# Substitutions in a minibinder against a DUF4410 protein

The target is a DUF4410 domain-containing protein from Dokdonella immobilis: MDNRFRLAATAFLMALGAQAMADPLVIPRPVPYADDAVIAGKIKKECQIQEQLADYIEEYAREDHRLEVRFADSVQAQAAGLVLDVHIKDAVSEGNPFIGHRKSTTVIGKLYRDGELIGSFTGRRNSMGGMFAGYKGSCSVLGRTVRALGEDIAKWLAAPSMDALLGDLS

The starting binder has 70 residues: SLEELLAGVTDEEFMRFYRLHRRFRSAFRELEPYLYRAGDFEALNRLNAIEDALDAIMDVLYPMYRRRRQ

Folding the sequences together gives this model.
Amino acid sequence: MDNRFRLAATAFLMALGAQAMADPLVIPRPVPYADDAVIAGKIKKECQIQEQLADYIEEYAREDHRLEVRFADSVQAQAAGLVLDVHIKDAVSEGNPFIGHRKSTTVIGKLYRDGELIGSFTGRRNSMGGMFAGYKGSCSVLGRTVRALGEDIAKWLAAPSMDALLGDLS
Amino acid sequence: SLEELLAGVTDEEFMRFYRLHRRFRSAFRELEPYLYRAGDFEALNRLNAIEDALDAIMDVLYPMYRRRRQ
Repeated sequence: MDNRFRLAATAFLMALGAQAMADPLVIPRPVPYADDAVIAGKIKKECQIQEQLADYIEEYAREDHRLEVRFADSVQAQAAGLVLDVHIKDAVSEGNPFIGHRKSTTVIGKLYRDGELIGSFTGRRNSMGGMFAGYKGSCSVLGRTVRALGEDIAKWLAAPSMDALLGDLS
Repeated sequence: SLEELLAGVTDEEFMRFYRLHRRFRSAFRELEPYLYRAGDFEALNRLNAIEDALDAIMDVLYPMYRRRRQ
């Protein structure tokens, strides 16, 4: 093994050892759709974006921001500790088959600590399929949007603010 | 195969590769809004084809990441 890799691993471990502990963040997995969500029933049934969004939030929070995330089937705003109440507000398709189908996912979130609202956001990400967008299907392109949103939300979790606009809204 | 090659590297080497790929993928995604606003759909299609290839690589990496992360 190259000595450069061994030195990099040592520095990484030392940085982790200095990190202050905080309560883990609880998020829903699957991320629920909002009651008034605009999304086709077929997308709800066939796509895995509710699970993917939760998984991407957890990955980016852990890897980029050293935030521990745990999953729950549902979250309660009044629960003890740190809770993100996040919903998929819209998952829609725009455009036409001639020029491609743009997919858009909008999410809304409220961050609570011990029942107190300490941050909120609306986030949106667009993605367009490649030259073969029709062959890749809606779920693949929507998956790109929720990966981007997971990264945006994780970044926001490191410095929460009220009424934040994330992703393509910022 | 990429999976076979990466199975032979240390967890540290794997994580270095994974973080590099992830950072590159994120940066590359940020080009899409500029091309869309410009209406350059030929360039957008080329960008998306590259994104497809990067996502195919990620499909191999992600399960390995889940097993090998600390």

The binder's second and third helices face a site of mixed charge. The target offers an acidic helical stretch from Asp55 to Asp64, a helix bearing Arg144, Arg147 and Glu151, and strands carrying Arg102, Arg125 and Met128. All structures and binding effects here come from computation, not experiment.

Every substitution is in the binder. Each design is built on and compared with the current lead, initially the starting sequence.

1. What does p.Leu61Ala do? Binder Leu61, in the third helix, has no lasting contact with the target. The modelled interaction gets weaker, and the substitution is dropped. Alanine makes no contact either, so the cost may lie in poorer packing within the binder.

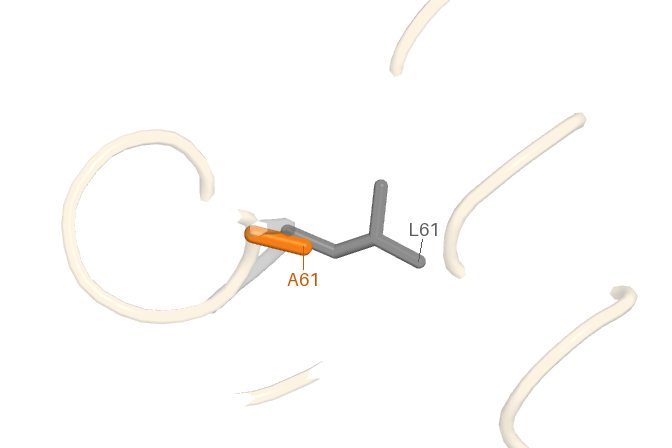
The p.Leu61Ala site, with no target residue near enough to draw; close-ups show old side chains in gray, new ones in orange and target residues in blue. Here and below, any dashes link polar atoms that lie close in one sampled model; the text goes by what most predictions agree on, which may be fewer bonds.

2. How does p.Thr10Leu/p.Glu12Val/p.Arg66Gln fare? Binder Thr10 and Glu12 make no steady target contact, while Arg66 forms a salt bridge with target Glu58. The result is a large predicted loss, and none is kept. No reliable binding arrangement emerges, and this design cannot separate the three effects.

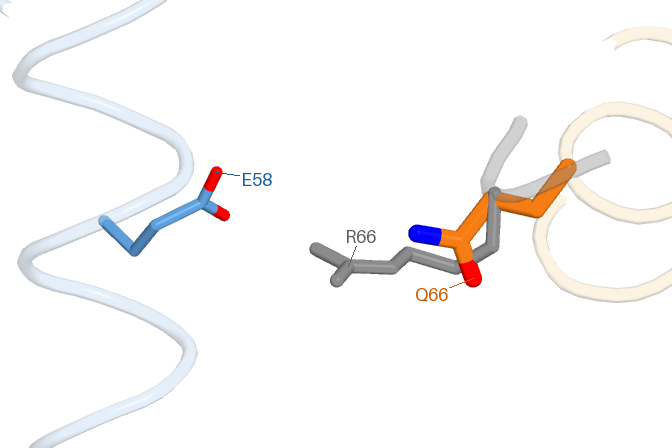
The p.Arg66Gln substitution by target Glu58, overlaid on the earlier pose.

3. What about p.Thr10Ile alone? Thr10 sits in the loop before the binder's second helix, without a regular target partner. Predicted affinity decreases sharply, so threonine stays. Again the model cannot place the binder with confidence. Contacts do not explain this, but threonine may cap the start of the helix with its hydroxyl, which neither isoleucine nor leucine could do.

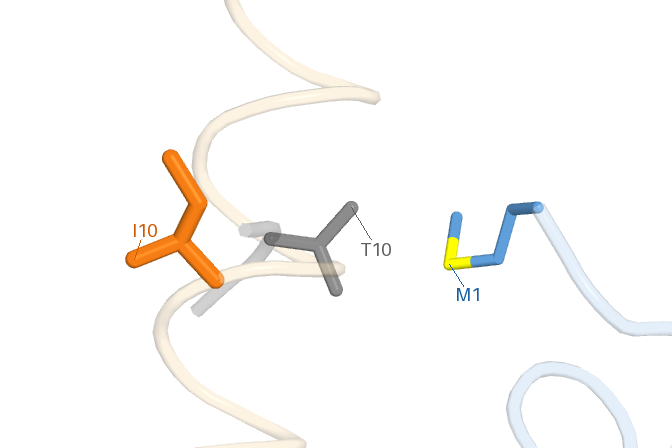
The p.Thr10Ile substitution with target Met1, overlaid on the earlier pose.

4. What follows from p.Arg25Leu? Binder Arg25, in the second helix, lies near the similarly charged target Arg144. Predicted affinity increases, and this becomes the current lead. Leucine only grazes target Arg147, while binder Asp55 gains a salt bridge to target Lys136. Relief of charge repulsion seems a likelier cause than new packing.

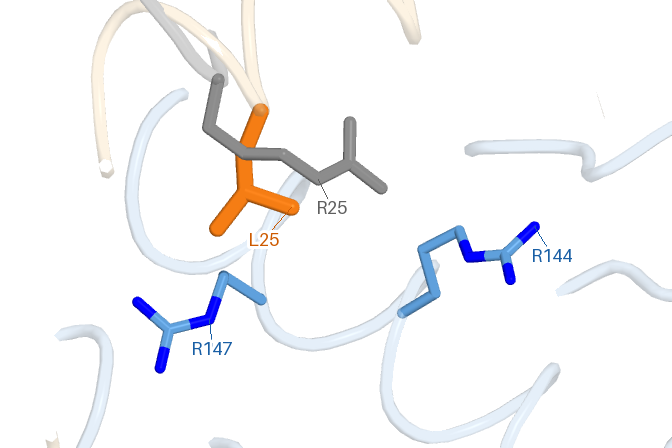
The p.Arg25Leu substitution with target Arg144 and Arg147.

5. Does p.Tyr36Met make a difference? In the current lead, Tyr36 of the second helix just brushes target Ile99. The modelled interaction is essentially unchanged, and tyrosine is retained. Methionine brushes target Met128 instead, apparently trading one marginal contact for another.

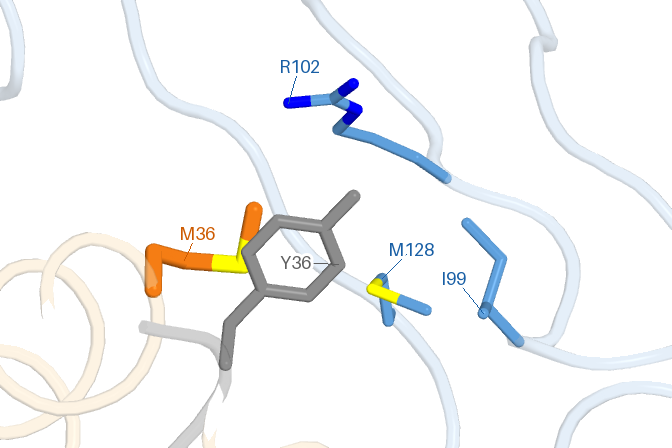
The p.Tyr36Met substitution with target Ile99, Arg102 and Met128.

6. Can lysine stand in for arginine in p.Arg69Lys? Near the end of the third helix, binder Arg69 pairs with target Glu58 and rests against target Arg62 despite their like charges. The swap is expected to hurt and is set aside. Lysine remains near Arg62 but pairs with target Glu63. Binder Arg66 also loses Glu58, and binder Tyr65 loses Glu63. Arginine's longer, broader tip may hold this network together.

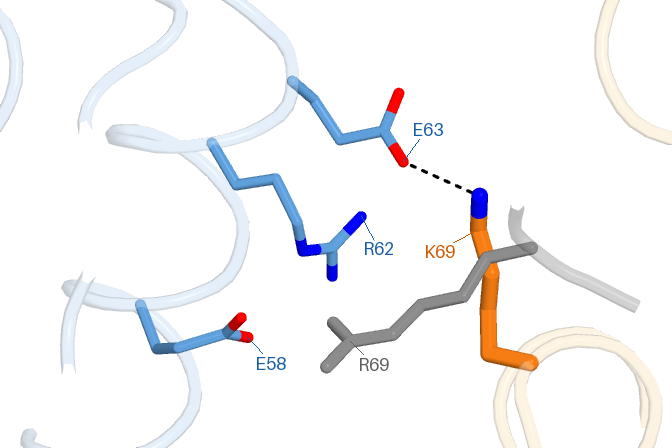
The p.Arg69Lys substitution with target Glu58, Arg62 and Glu63.

7. What happens with p.Tyr65Asn? Binder Tyr65, in the third helix, lies against target Glu59 and Glu63 and hydrogen-bonds to the latter. This design is far inferior by the score, so tyrosine remains. Asparagine scarcely reaches those glutamates, and binder Arg22 loses its salt bridge to Glu59. The small amide probably cannot replace the ring's surface and reach.

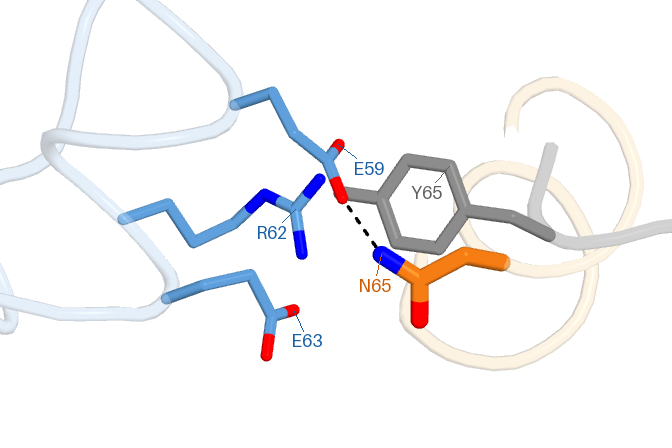
The p.Tyr65Asn substitution with target Glu59, Arg62 and Glu63.

8. How does the interface respond to p.Arg29Gln? Binder Arg29, in the second helix, sits against target Ala148 and close to the positive target Arg125. The modelled interaction gets stronger, making this the current lead. Gln29 hydrogen-bonds with target Arg125, Arg147 and the backbone of Arg144, although binder Arg66 loses its bridge to target Glu58. A neutral, polar side chain plausibly suits these arginines better than another positive charge.

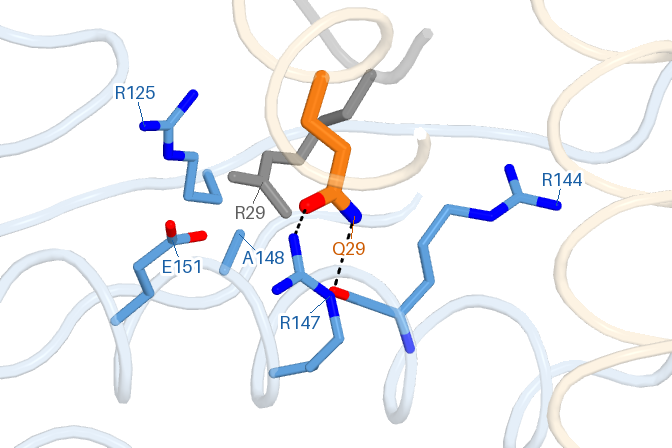
The p.Arg29Gln substitution with target Arg125, Arg144, Arg147, Ala148 and Glu151.

9. What comes of p.Pro33Ser? Binder Pro33, in the second helix, now leans on target Asp168. The outcome is a predicted loss, and proline is kept. Serine hydrogen-bonds to target Arg125 and Asp168, but binder Asp52 and Tyr65 lose hydrogen bonds elsewhere. Proline may shape the helix in a way that matters more than the new bonds.

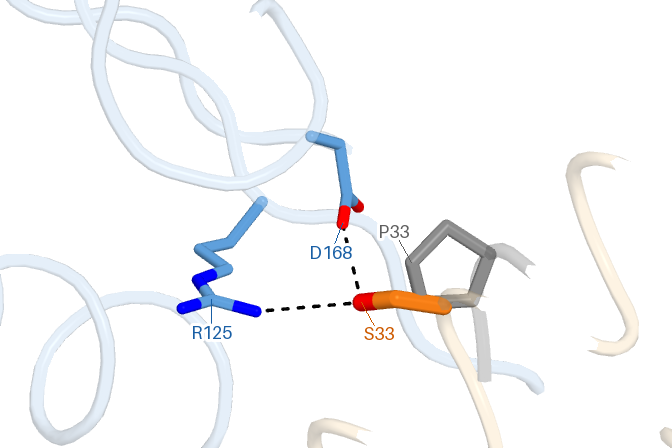
The p.Pro33Ser substitution with target Arg125 and Asp168.

10. What is the effect of p.Glu32Phe? From the second helix, binder Glu32 forms a salt bridge with target Arg102 and a hydrogen bond with target Ser127. The modelled interaction gets much weaker, and the lead stands. Phenylalanine finds no steady partner, so it seems to give up both polar contacts with no packing in return.

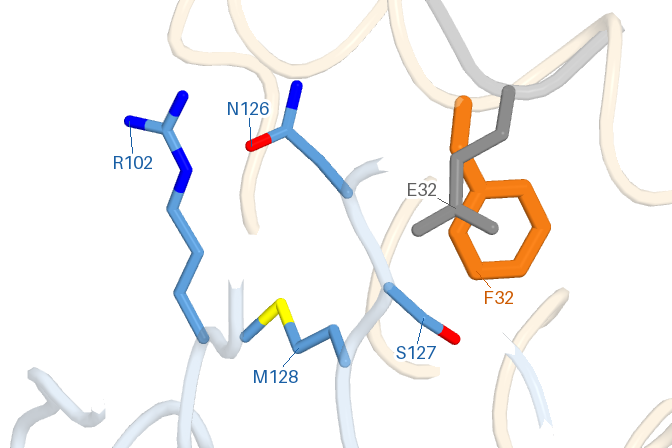
The p.Glu32Phe substitution with target Arg102, Asn126, Ser127 and Met128.

11. Where does p.Glu30Asp/p.Asp52Ala/p.Met58Asn take the design? Binder Glu30 pairs with target Arg125 but lies near target Asp152. In the third helix, Asp52 bridges to target Arg144 and contacts Gly129, Gly130 and Lys136, while binder Met58 has no steady partner. Together they give a predicted gain, and all three enter the current lead. The shorter Asp30 keeps the Arg125 bridge without the nearby like charge, Ala52 only skims Arg144, and Asn58 hydrogen-bonds to target Tyr56. Less repulsion and the new bond may outweigh the lost contacts, but no single substitution can be credited.

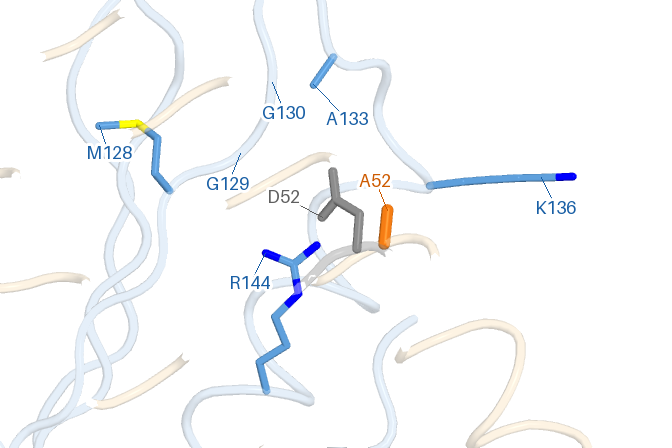
The p.Asp52Ala substitution with target Met128, Gly129, Gly130, Lys136 and Arg144.

12. How does p.Arg22Glu/p.Pro33Gln/p.Glu51Tyr compare? Binder Arg22, in the second helix, bridges target Glu59 and Asp64 and lies on Tyr60. Binder Pro33 touches target Asp168, and Glu51, in the third helix, pairs with target Arg144. The combination is inferior by the score and is discarded. Glu22 hydrogen-bonds to Tyr60 but faces the like charge of Glu59. Gln33 still touches Asp168, and Tyr51 rests on target Met128 and Arg144. The lost salt bridges are a plausible cause, though their shares are unknown.

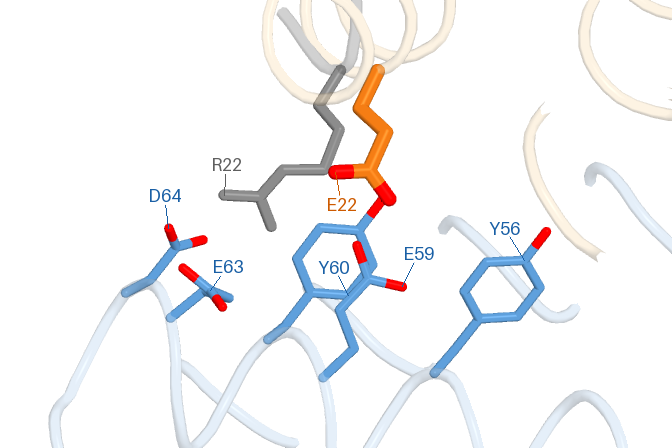
The p.Arg22Glu substitution with target Glu59, Tyr60 and Asp64.

13. Does p.Tyr62His shift the balance? Binder Tyr62, in the third helix, makes glancing contact with target Asp55, Tyr56 and Glu59. Predicted affinity holds about level, and the substitution is not adopted. Histidine settles against Tyr56 and hydrogen-bonds to Glu59, while binder Tyr36 loses contact with target Met128. These changes may cancel.

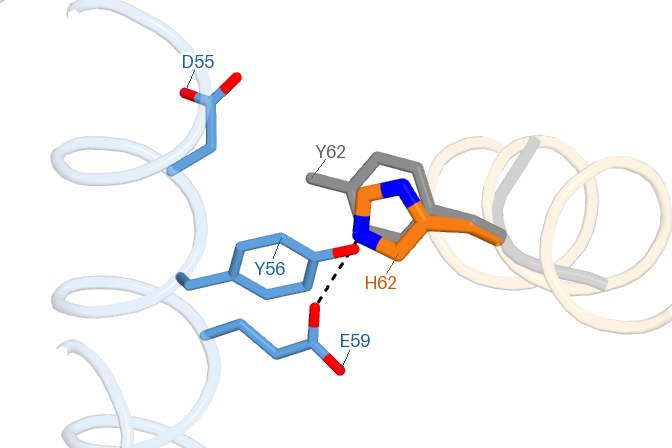
The p.Tyr62His substitution with target Asp55, Tyr56 and Glu59.

14. What does p.Asn45Glu bring? Binder Asn45, in the third helix, touches target Met131 and hydrogen-bonds to its backbone. The design is roughly equal by the score, so asparagine stays. Glutamate only skirts target Met131 and Phe132, suggesting that the original bond contributes little.

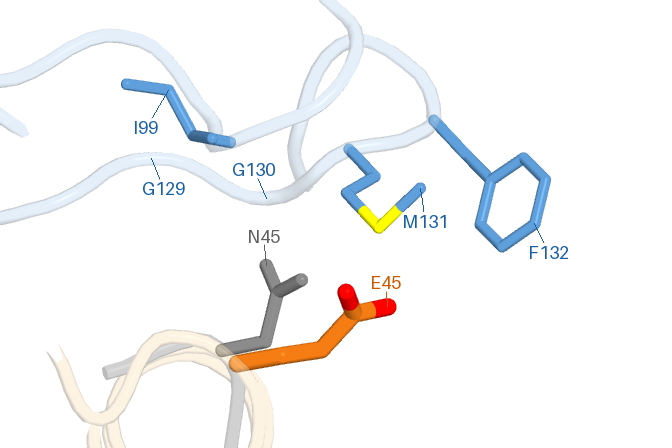
The p.Asn45Glu substitution with target Gly130, Met131 and Phe132.

15. And p.Arg22Glu/p.Glu32Gln/p.Ala52Arg? Binder Arg22 pairs with target Glu59 and Asp64, binder Glu32 pairs with target Arg102, and binder Ala52 sits at the edge of target Arg144. The set is expected to hurt badly and is left behind. The model finds no dependable pose. Putting an acid among acids, neutralizing the partner of Arg102 and adding an arginine near Arg144 could each contribute.

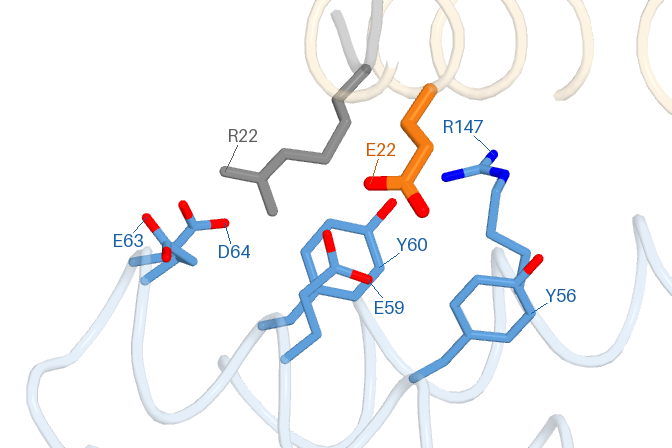
The p.Arg22Glu substitution with target Glu59, Tyr60, Glu63 and Asp64.

16. How does p.Glu32Phe behave in the current lead? Here binder Glu32 bridges target Arg102 and lies against Asn126 and Ser127, with the like-charged target Asp168 nearby. Predicted affinity decreases steeply, and glutamate is retained. Phenylalanine again has no lasting contact, and binder Asp55 loses its bridge to target Arg144. Seeing this loss in two backgrounds suggests that the position needs polar contacts more than bulk.

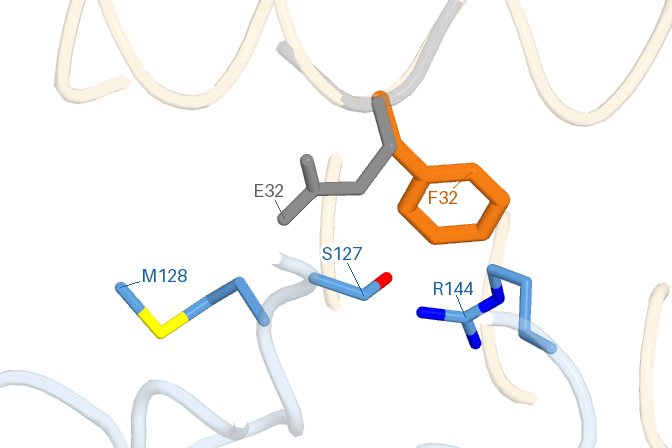
The p.Glu32Phe substitution with target Ser127, Met128 and Arg144, the old binder overlaid on the new pose.

The best design overall is design 11, carrying p.Arg25Leu/p.Arg29Gln/p.Glu30Asp/p.Asp52Ala/p.Met58Asn. It is far superior to the start by the score, and its interface is predicted with confidence.

Its sequence is: SLEELLAGVTDEEFMRFYRLHRRFLSAFQDLEPYLYRAGDFEALNRLNAIEAALDAINDVLYPMYRRRRQ

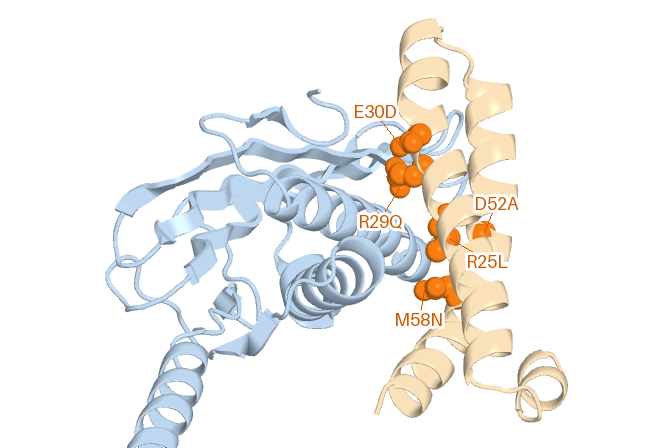
The final complex, with the target in pale blue, the binder in pale orange and side chains that differ from the start as orange spheres.

What does this target want from a binder? Along its acidic helix, the predictions favor tyrosine at binder position 65 and arginine at 69, with Arg22 apparently anchoring target Glu59 and Asp64. Facing the target's arginines, they favor uncharged residues at 25 and 29, such as leucine and glutamine, and glutamate at 32 for target Arg102. The best model also pairs binder Asp30 with target Arg125, and binder Glu51 and Asp55 with target Arg144. Binder Phe41 and Leu44 cover target Met128, though neither was varied.

Binder positions 36, 45 and 62 tolerate the replacements tried, while Thr10, Pro33 and Leu61 seem worth keeping, possibly for the binder's own shape. The predictions argue against positive charge at 25 or 29, phenylalanine at 32, lysine at 69, a short amide at 65 and a hydrophobic residue at 10. Glutamate at 22 also looks unfavorable, although it was only tried alongside other substitutions.